# Designing a minibinder for molybdopterin synthase

A tryptophan on one of the target's strands lies at the center of this site, where the first and third helices of a 64-residue minibinder both reach it. The target is the catalytic subunit of molybdopterin synthase from an Acidobacteriota bacterium.

Target sequence: MNEDVYEITREPIDKAVLEQRILTEGTGALVTFDGTVRDHTKGRGVVKLHYEAYPAMAVKEMRKVGEEMRERWPDIERIGIIHRFGELSVKESSIVIVVASPHRKTAFAACHYAIDRVKETVPIWKKEIFTDGEAWVEGQPPKE

Starting binder: GVRYSYQYLGYLASQALKAGELDREKVKERLRKKYPDITEEELEELYKLIAKMYKEVLRQRAAR

Computed backbone of the complex, before any changes:
Amino acid sequence: MNEDVYEITREPIDKAVLEQRILTEGTGALVTFDGTVRDHTKGRGVVKLHYEAYPAMAVKEMRKVGEEMRERWPDIERIGIIHRFGELSVKESSIVIVVASPHRKTAFAACHYAIDRVKETVPIWKKEIFTDGEAWVEGQPPKE
Amino acid sequence: GVRYSYQYLGYLASQALKAGELDREKVKERLRKKYPDITEEELEELYKLIAKMYKEVLRQRAAR
Repeated sequence: MNEDVYEITREPIDKAVLEQRILTEGTGALVTFDGTVRDHTKGRGVVKLHYEAYPAMAVKEMRKVGEEMRERWPDIERIGIIHRFGELSVKESSIVIVVASPHRKTAFAACHYAIDRVKETVPIWKKEIFTDGEAWVEGQPPKE
Repeated sequence: GVRYSYQYLGYLASQALKAGELDREKVKERLRKKYPDITEEELEELYKLIAKMYKEVLRQRAAR
């Protein structure tokens, strides 16, 4: 049974709960990526991040990333991706990705693929709030 | 096809929100500068996506 999790939320992400939802009896490795808010960007002090999102489209695109992962690594047991939007403070998680697989090689490779693809394809964008101002991040084109 | 960034499209939507209006020609001008090889079909598609982002943020704000 495919019980993958693809969610977008304004609420803090409970990483432990997501990990429990993703764990299966066939899991030999569980890999978690926790994308957290840092206190600096290019030497400027960051106080908060503000993420905007198109929630329905974001969930759809995250599900497509999961489909890509399962095509490349057929032995994935379960996938969880939760992205937060709204205002986040330093040390809070903006995204948590959990991959369960019988084998660590698959779990690591698929998790790494997932974060890269989410950053490329999911309609979530951020404003950085500094101690002395704020700016929406313009972003760079996806690389080849 | 043009490789685009949702971060940049969202950036443009957010600038329009700050300005209080979504100006079709101004946004398209910015997209042409950012993506010099963009076709007219791609340009229209990206504009529509930015407009969806703009409207969705307004909808979220009205619901609060």

That tryptophan is target Trp125, met by binder Gln7, Gly10 and Ser14 in helix 1 and Met53 and Val57 in helix 3. All structures and shifts in binding here come from computation, not measurement.

Each step mutates the current lead, the best binder so far, beginning with the starting design. Residues belong to the binder unless marked as the target's.

## Step 1

What does Q7A/Y8F/Y11F do in helix 1?

Result: It scores below the starting design and is dropped. Gln7 rests on target Trp125 and hydrogen-bonds to the backbone of target Val137, while both tyrosines touch target Glu138. The mutations remove polar groups and shorten residue 7, which may loosen this patch, but the variant cannot be placed reliably.

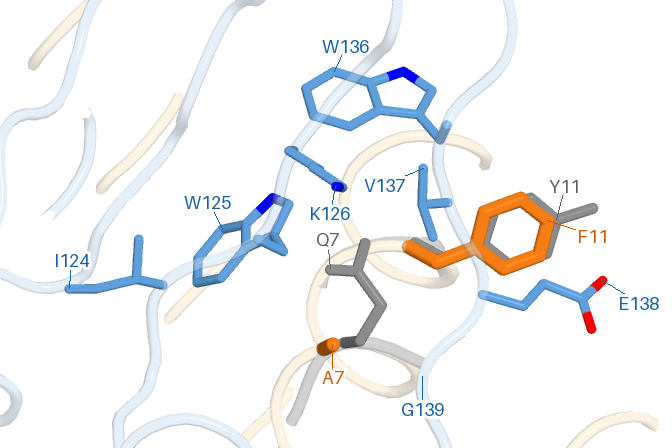
Q7A/Y11F near target Trp125 and Trp136 to Gly139, with old side chains gray, new ones orange and target residues blue. These views use one predicted model apiece and draw its polar contacts as dashes; the discussion ignores those that don't recur across predictions.

## Step 2

How does Y4I/M53Y fare?

Result: Predicted affinity is lower, so the starting design stays. Tyr4, in the opening loop, only grazes target Pro142, whereas Met53 lies against target Trp125. A rigid ring may fit there less well than flexible methionine, though no dependable structure shows it.

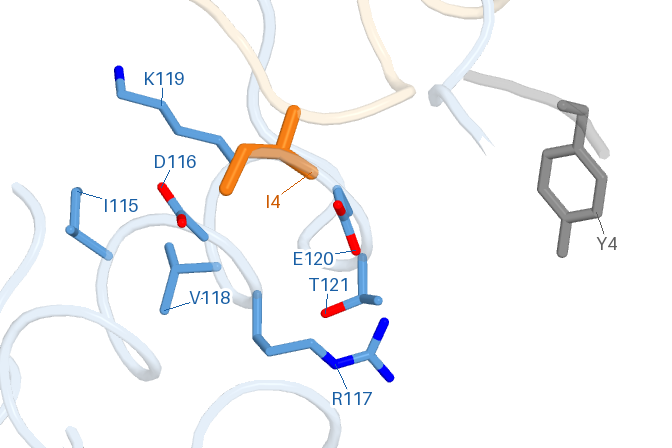
Y4I overlaid on the earlier pose, with target Ile115 to Thr121.

## Step 3

What follows from redistributing helix 1's aromatic rings with Y6M/G10F/S14Y?

Result: The variant scores far below the current lead and is discarded. Tyr6 covers target Met57 and Pro123, while the Gly10 backbone and Ser14 hydrogen-bond to target Trp125. The new arrangement is uncertain, but rings at 10 and 14 plausibly block the helix's close approach.

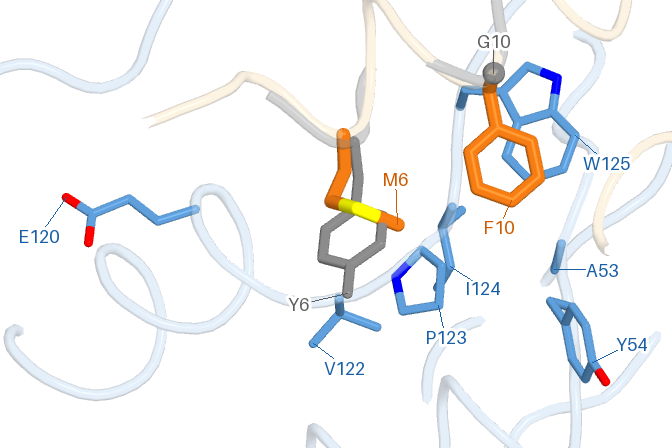
Y6M/G10F superimposed on the earlier pose, near target Tyr54, Pro123 and Trp125.

## Step 4

Does Y4F/E56Q change the prediction?

Result: The score is about level, and the current lead stays. Phe4 brushes target Pro142 as tyrosine did, and Gln56 in helix 3 keeps glutamate's packing against target Tyr54 and Pro55. Neither the hydroxyl nor the charge appears important.

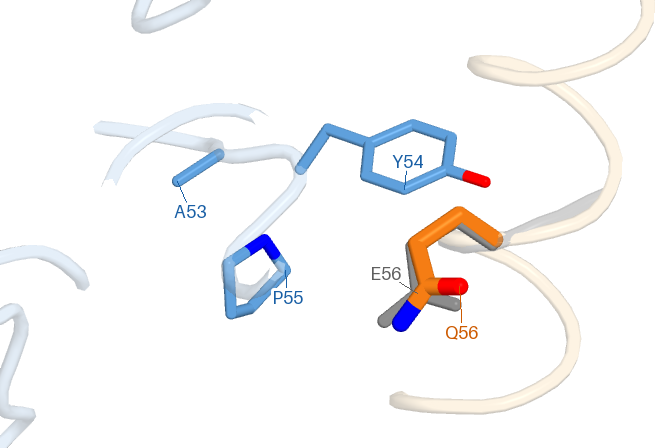
E56Q beside target Ala53, Tyr54 and Pro55.

## Step 5

What happens with Q7E/M53Y/R64E?

Result: It is predicted to weaken binding and is set aside. Terminal Arg64 sits near target Arg10, so glutamate could relieve repulsion. However, Glu7 lacks glutamine's hydrogen-bond donor for the target Val137 backbone, and Tyr53 may crowd target Trp125. With no clear placement, these effects remain conjecture.

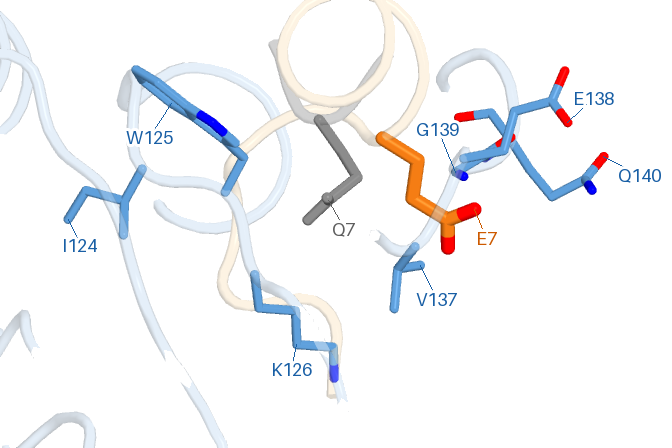
Q7E laid over the earlier pose, near target Trp125, Val137 and Gly139.

## Step 6

What comes of replacing three tyrosines through Y4V/Y8F/Y47F?

Result: The variant is superior by the score and becomes the current lead. Val4 skims target Glu120 as well as Pro142. Phe8 still rests on target Glu138, without the backbone hydrogen bond in this model, and position 47 in helix 3 has no lasting target contact before or after.

Elsewhere, Arg30 gains a salt bridge to target Glu138, while Arg3 approaches the like-charged target Arg117. The benefit may be indirect, and no single mutation can claim it.

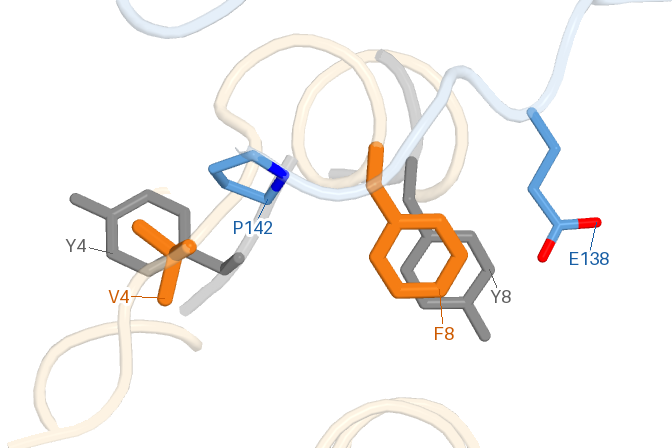
Y8F/Y4V with target Glu138 and Pro142.

## Step 7

How does Y6I/D37N/K55E compare?

Result: Predicted affinity is higher, and all three mutations carry forward. Tyr6 reached target Met57, Glu61, Thr121 and Pro123; Ile6 settles on target Thr121, Val122 and Pro123. A compact, branched hydrocarbon seems suited to that largely nonpolar patch. Loop position 37 and helix 3 position 55 have no stable target partners, though their charge changes could contribute.

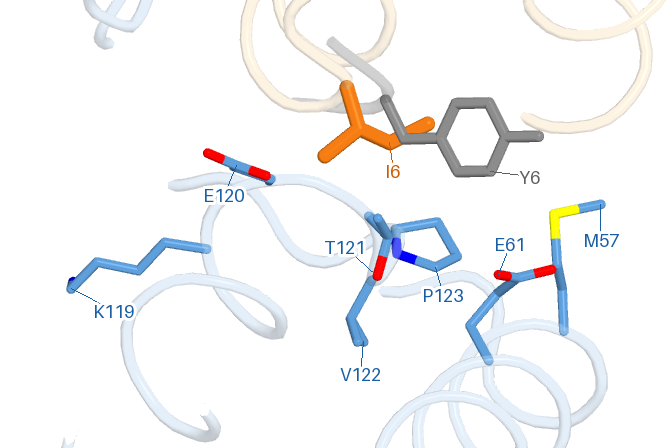
Y6I among target Met57, Glu61 and Thr121 to Pro123.

## Step 8

What would you expect from Q7W/E56M/Q60K?

Result: It is far inferior by the score and is rejected. Gln7 now lightly touches its target neighbors, including Lys119, Trp125 and Gly139, and tryptophan may be too bulky among them. The other mutations put at risk Glu56's packing and Gln60's hydrogen bond to the target Ala53 backbone. The new contacts are unresolved.

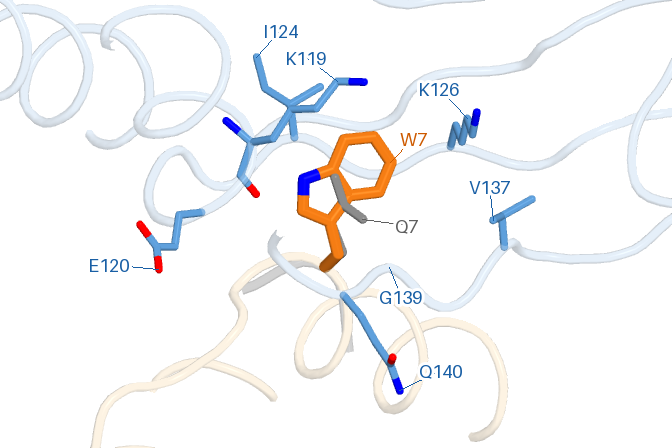
Q7W near target Lys119, Ile124, Val137 and Gly139.

## Step 9

Where does S5N/E56L land?

Result: It scores far below the current lead, which stands. Loop residue Ser5 skirts target Glu138 to Pro141, where asparagine may need more room. Leucine branches earlier than glutamate and might sit awkwardly on target Tyr54. No trustworthy pose distinguishes these possibilities.

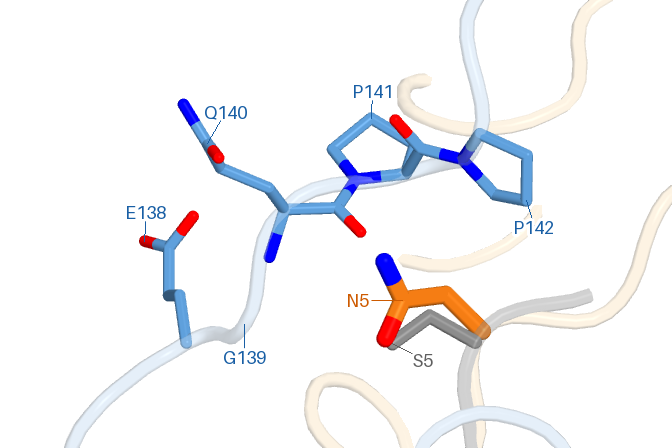
S5N overlaid on the earlier pose, along target Glu138 to Pro142.

## Step 10

What is the effect of R3M/G10A/Y11W?

Result: Predicted affinity is much lower, and nothing is kept. Arg3 lies on target Pro142, Gly10 meets target Trp125, and Tyr11 spans target Trp136 to Glu138. Added bulk at 10 or 11 could lift helix 1 away, although the variant's position is uncertain.

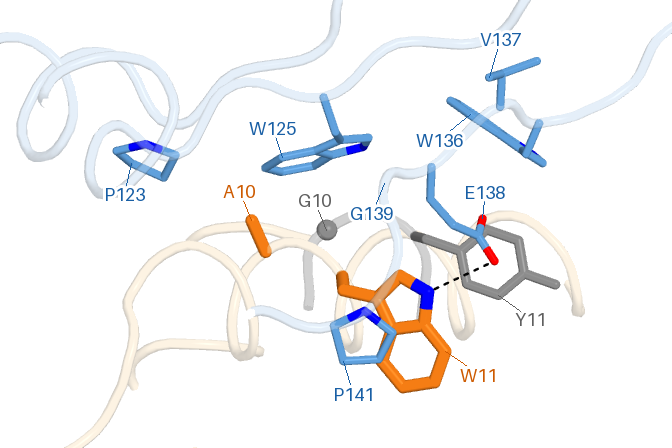
Y11W/G10A near target Trp125, Trp136 and Glu138.

## Step 11

How does the design respond to Y11F/M53E/V57N?

Result: The set is predicted to weaken binding greatly and is dropped. Met53 and Val57 provide nonpolar cover for target Trp125, and burying charged or polar replacements there is probably costly. Tyr11 also loses its hydroxyl, and no convincing complex emerges to separate the effects.

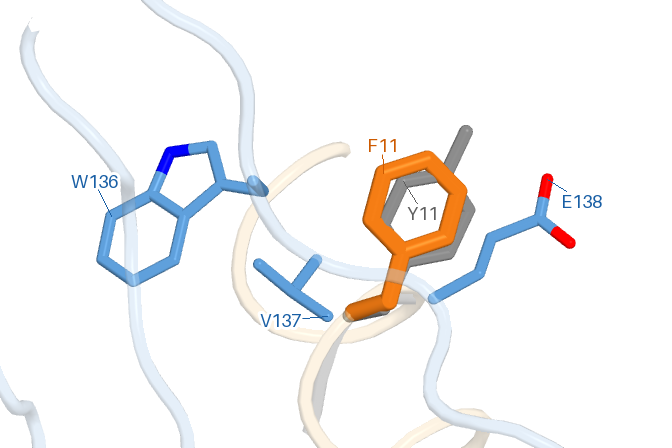
Y11F placed on the earlier pose, beside target Trp136, Val137 and Glu138.

## Step 12

What does shortening side chains with L17A/K18G/K52A do?

Result: The variant scores above the current lead and replaces it. Positions 17 and 18 in helix 1 make no persistent target contact in either form, and Ala52 meets target Tyr54 as lysine did. Elsewhere, Arg3 gains a salt bridge to target Glu144, while Ser5 hydrogen-bonds to the target Glu138 backbone and rests on target Gln140. The trimming may let the binder settle differently.

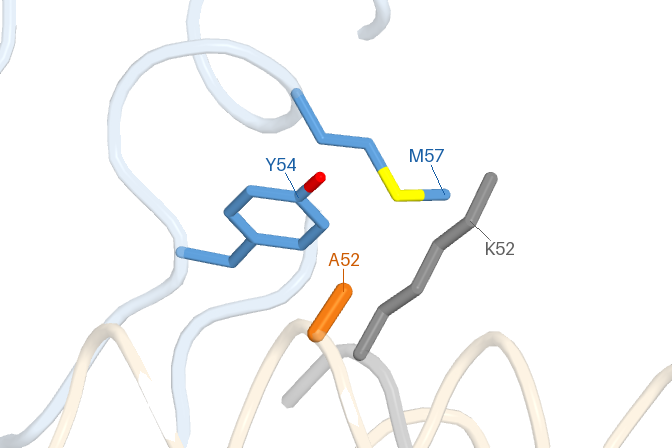
K52A with target Tyr54 and Met57.

## Step 13

How does V2F/E56A turn out?

Result: It is far inferior by the score and is not retained. Loop residue 2 finds no regular target partner as valine or phenylalanine. Ala56 keeps target Tyr54 but loses target Pro55. Tyr35 and Gln60 gain packing, yet the salt bridges from Arg3 to target Glu144 and Lys34 to target Glu138 disappear, which may explain the drop.

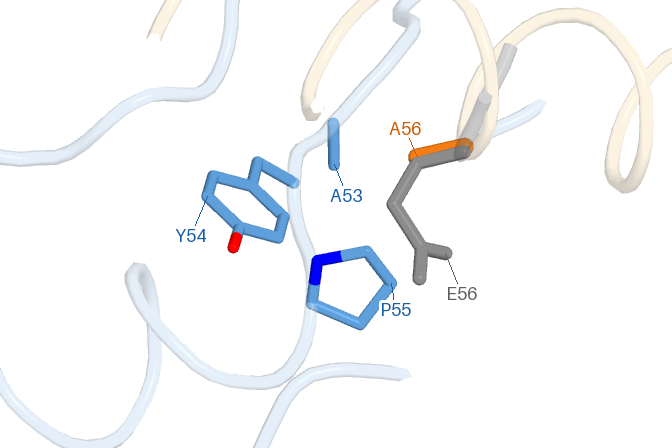
E56A beside target Ala53, Tyr54 and Pro55.

## Step 14

What about V4Y/Q7A/L49M?

Result: Predicted affinity is far lower, so the current lead holds. Gln7 now hydrogen-bonds to the target Lys119 backbone and presses on target Trp125 and Gly139; alanine manages only glancing contacts. In helix 3, Met49 trades leucine's packing on target Tyr54 for a faint touch of target Met57. Position 4 remains peripheral, and Arg3 swaps its salt bridge for a backbone hydrogen bond. Several losses probably add up.

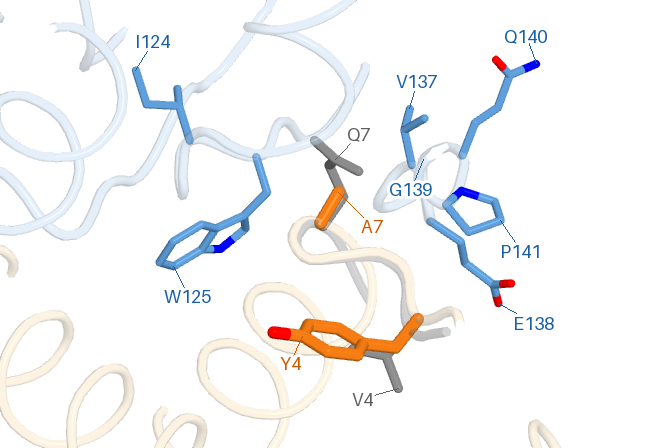
Q7A/V4Y near target Trp125, Gly139 and Pro141.

## Step 15

Where does Q7M/Y11F rank?

Result: It scores below the current lead and is left behind. Met7 preserves the packing on target Trp125 and Gly139, as Phe11 does on target Trp136 and Glu138. Methionine cannot supply glutamine's hydrogen bond to target Lys119, a likely cost, though the missing Tyr11 hydroxyl may also matter.

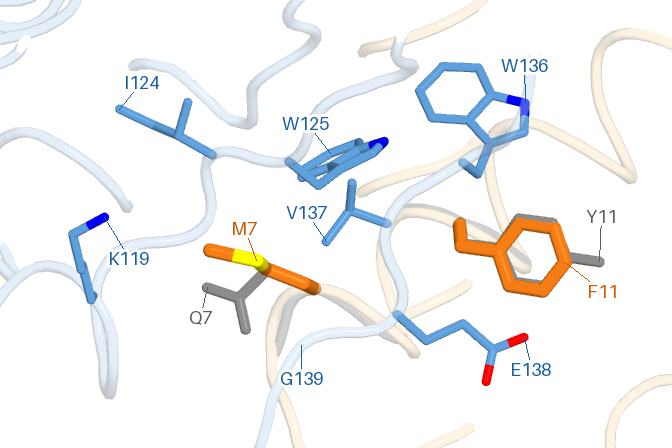
Q7M/Y11F among target Lys119, Trp125, Trp136 and Glu138.

## Step 16

What does E56V/R61N/A63Y do in helix 3?

Result: It is predicted to weaken binding sharply and is discarded. Arg61 forms a salt bridge with target Glu52, which short, neutral asparagine hardly reaches. Val56 retains target Tyr54 but not Pro55, and Tyr63 loses alanine's light touch on target Arg10. Ser5 also gives up its hydrogen bond. These losses apparently outweigh gains such as a salt bridge from Arg3 to target Glu120.

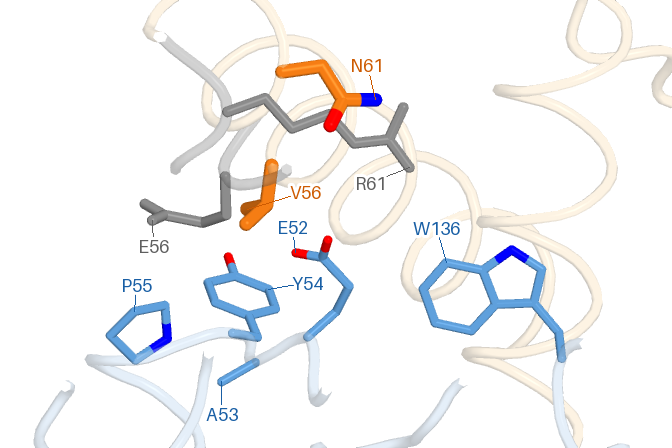
E56V/R61N near target Glu52, Tyr54 and Pro55.

## Step 17

How does V4A/S5D/E56L perform?

Result: The variant scores far below the current lead and goes no further. Val4 is marginal to the interface, but Ser5 bonds to the backbone of target Glu138, whose charge could repel aspartate. As in step 9, the pose is unreliable and E56L accompanies a Ser5 mutation, so either could be responsible.

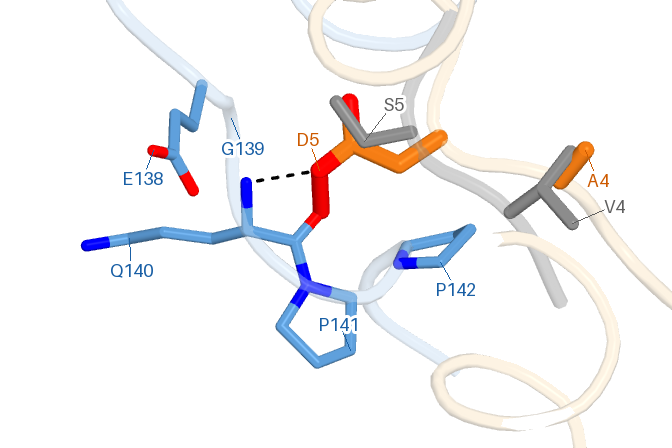
S5D/V4A along target Glu138 to Pro142.

## Step 18

What happens when V4Y/G10W/M53F adds aromatic rings?

Result: Predicted affinity is much lower, and the current lead remains. Met53 lies against target Tyr54 and Trp125, and Gly10 offers its backbone to that same tryptophan. Crowding is plausible, though the new contacts cannot be established. Every replacement of Gly10 so far accompanies a large drop, always alongside other mutations.

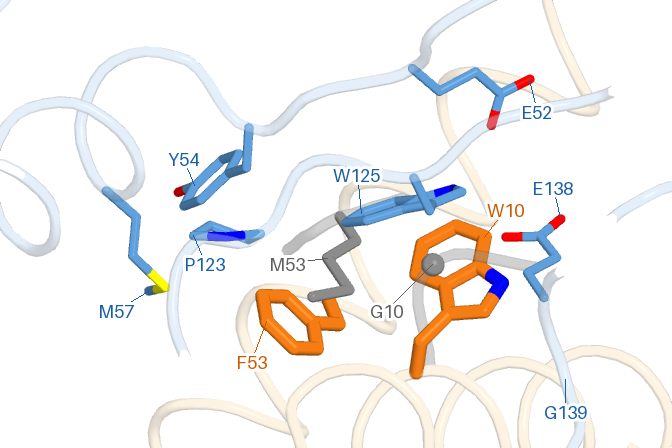
M53F/G10W near target Tyr54, Pro123 and Trp125.

## Step 19

What does E42Q/E56A yield?

Result: It is predicted to strengthen binding and becomes the current lead. Position 42 in helix 3 has no sustained target contact either way. Ala56 again keeps target Tyr54 and releases target Pro55, while Arg3 gains a hydrogen bond to the target Pro142 backbone.

Step 13 makes the same E56A mutation in the same parent, so the contrast comes from its partners, V2F and E42Q. Whether alanine helps on its own remains unknown.

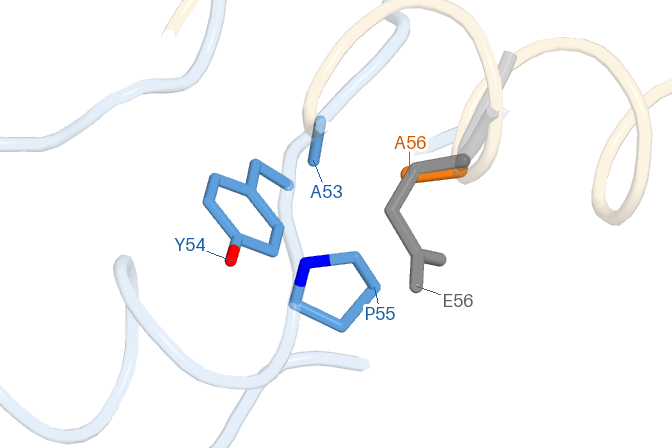
E56A with target Ala53, Tyr54 and Pro55.

## The best design

The step 19 design is the overall best and scores far above the start. It carries Y4V/Y6I/Y8F/L17A/K18G/D37N/E42Q/Y47F/K52A/K55E/E56A, accumulated in steps 6, 7, 12 and 19, and its interface is modelled with confidence.

Final binder: GVRVSIQFLGYLASQAAGAGELDREKVKERLRKKYPNITEEQLEELFKLIAAMYEAVLRQRAAR

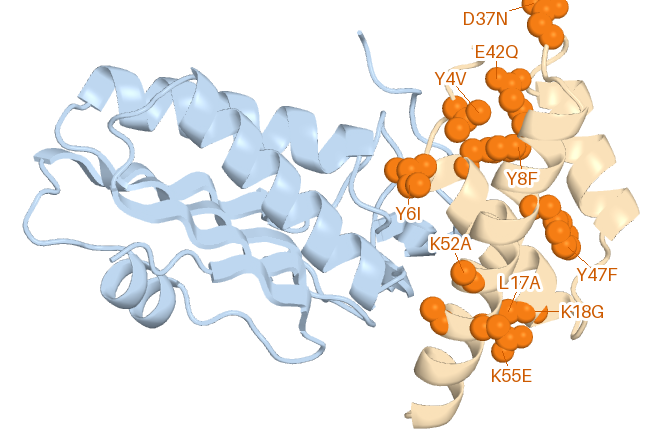
The final complex, with the target pale blue, the binder pale orange and side chains that differ from the start as orange spheres.

## What this target wants

The predictions favor a close fit around target Trp125: glycine at binder position 10, a small hydrogen-bonding serine at 14, and nonpolar Met53 and Val57. Gln7 both packs there and bonds to the target backbone. Nearby, compact Ile6 suits target Val122 and Pro123, while aromatic Phe8 and Tyr11 cover target Glu138, with Phe8's backbone hydrogen bond present in the final model. Around target Tyr54, Leu49 and small alanines at 52 and 56 appear sufficient.

At the edges, the favored design uses polar side chains. Arg3, Ser5 and Gln60 bond to the target backbone, while Lys34 and Arg61 pair with target Glu138 and Glu52, respectively.

The predictions disfavor combinations that enlarge Gly10, replace Gln7 or Ser5, put a ring or charge at 53, or remove Arg61's charge. Because every step changes several residues, these preferences are inferred from combinations, and they are best supported where the pattern repeats.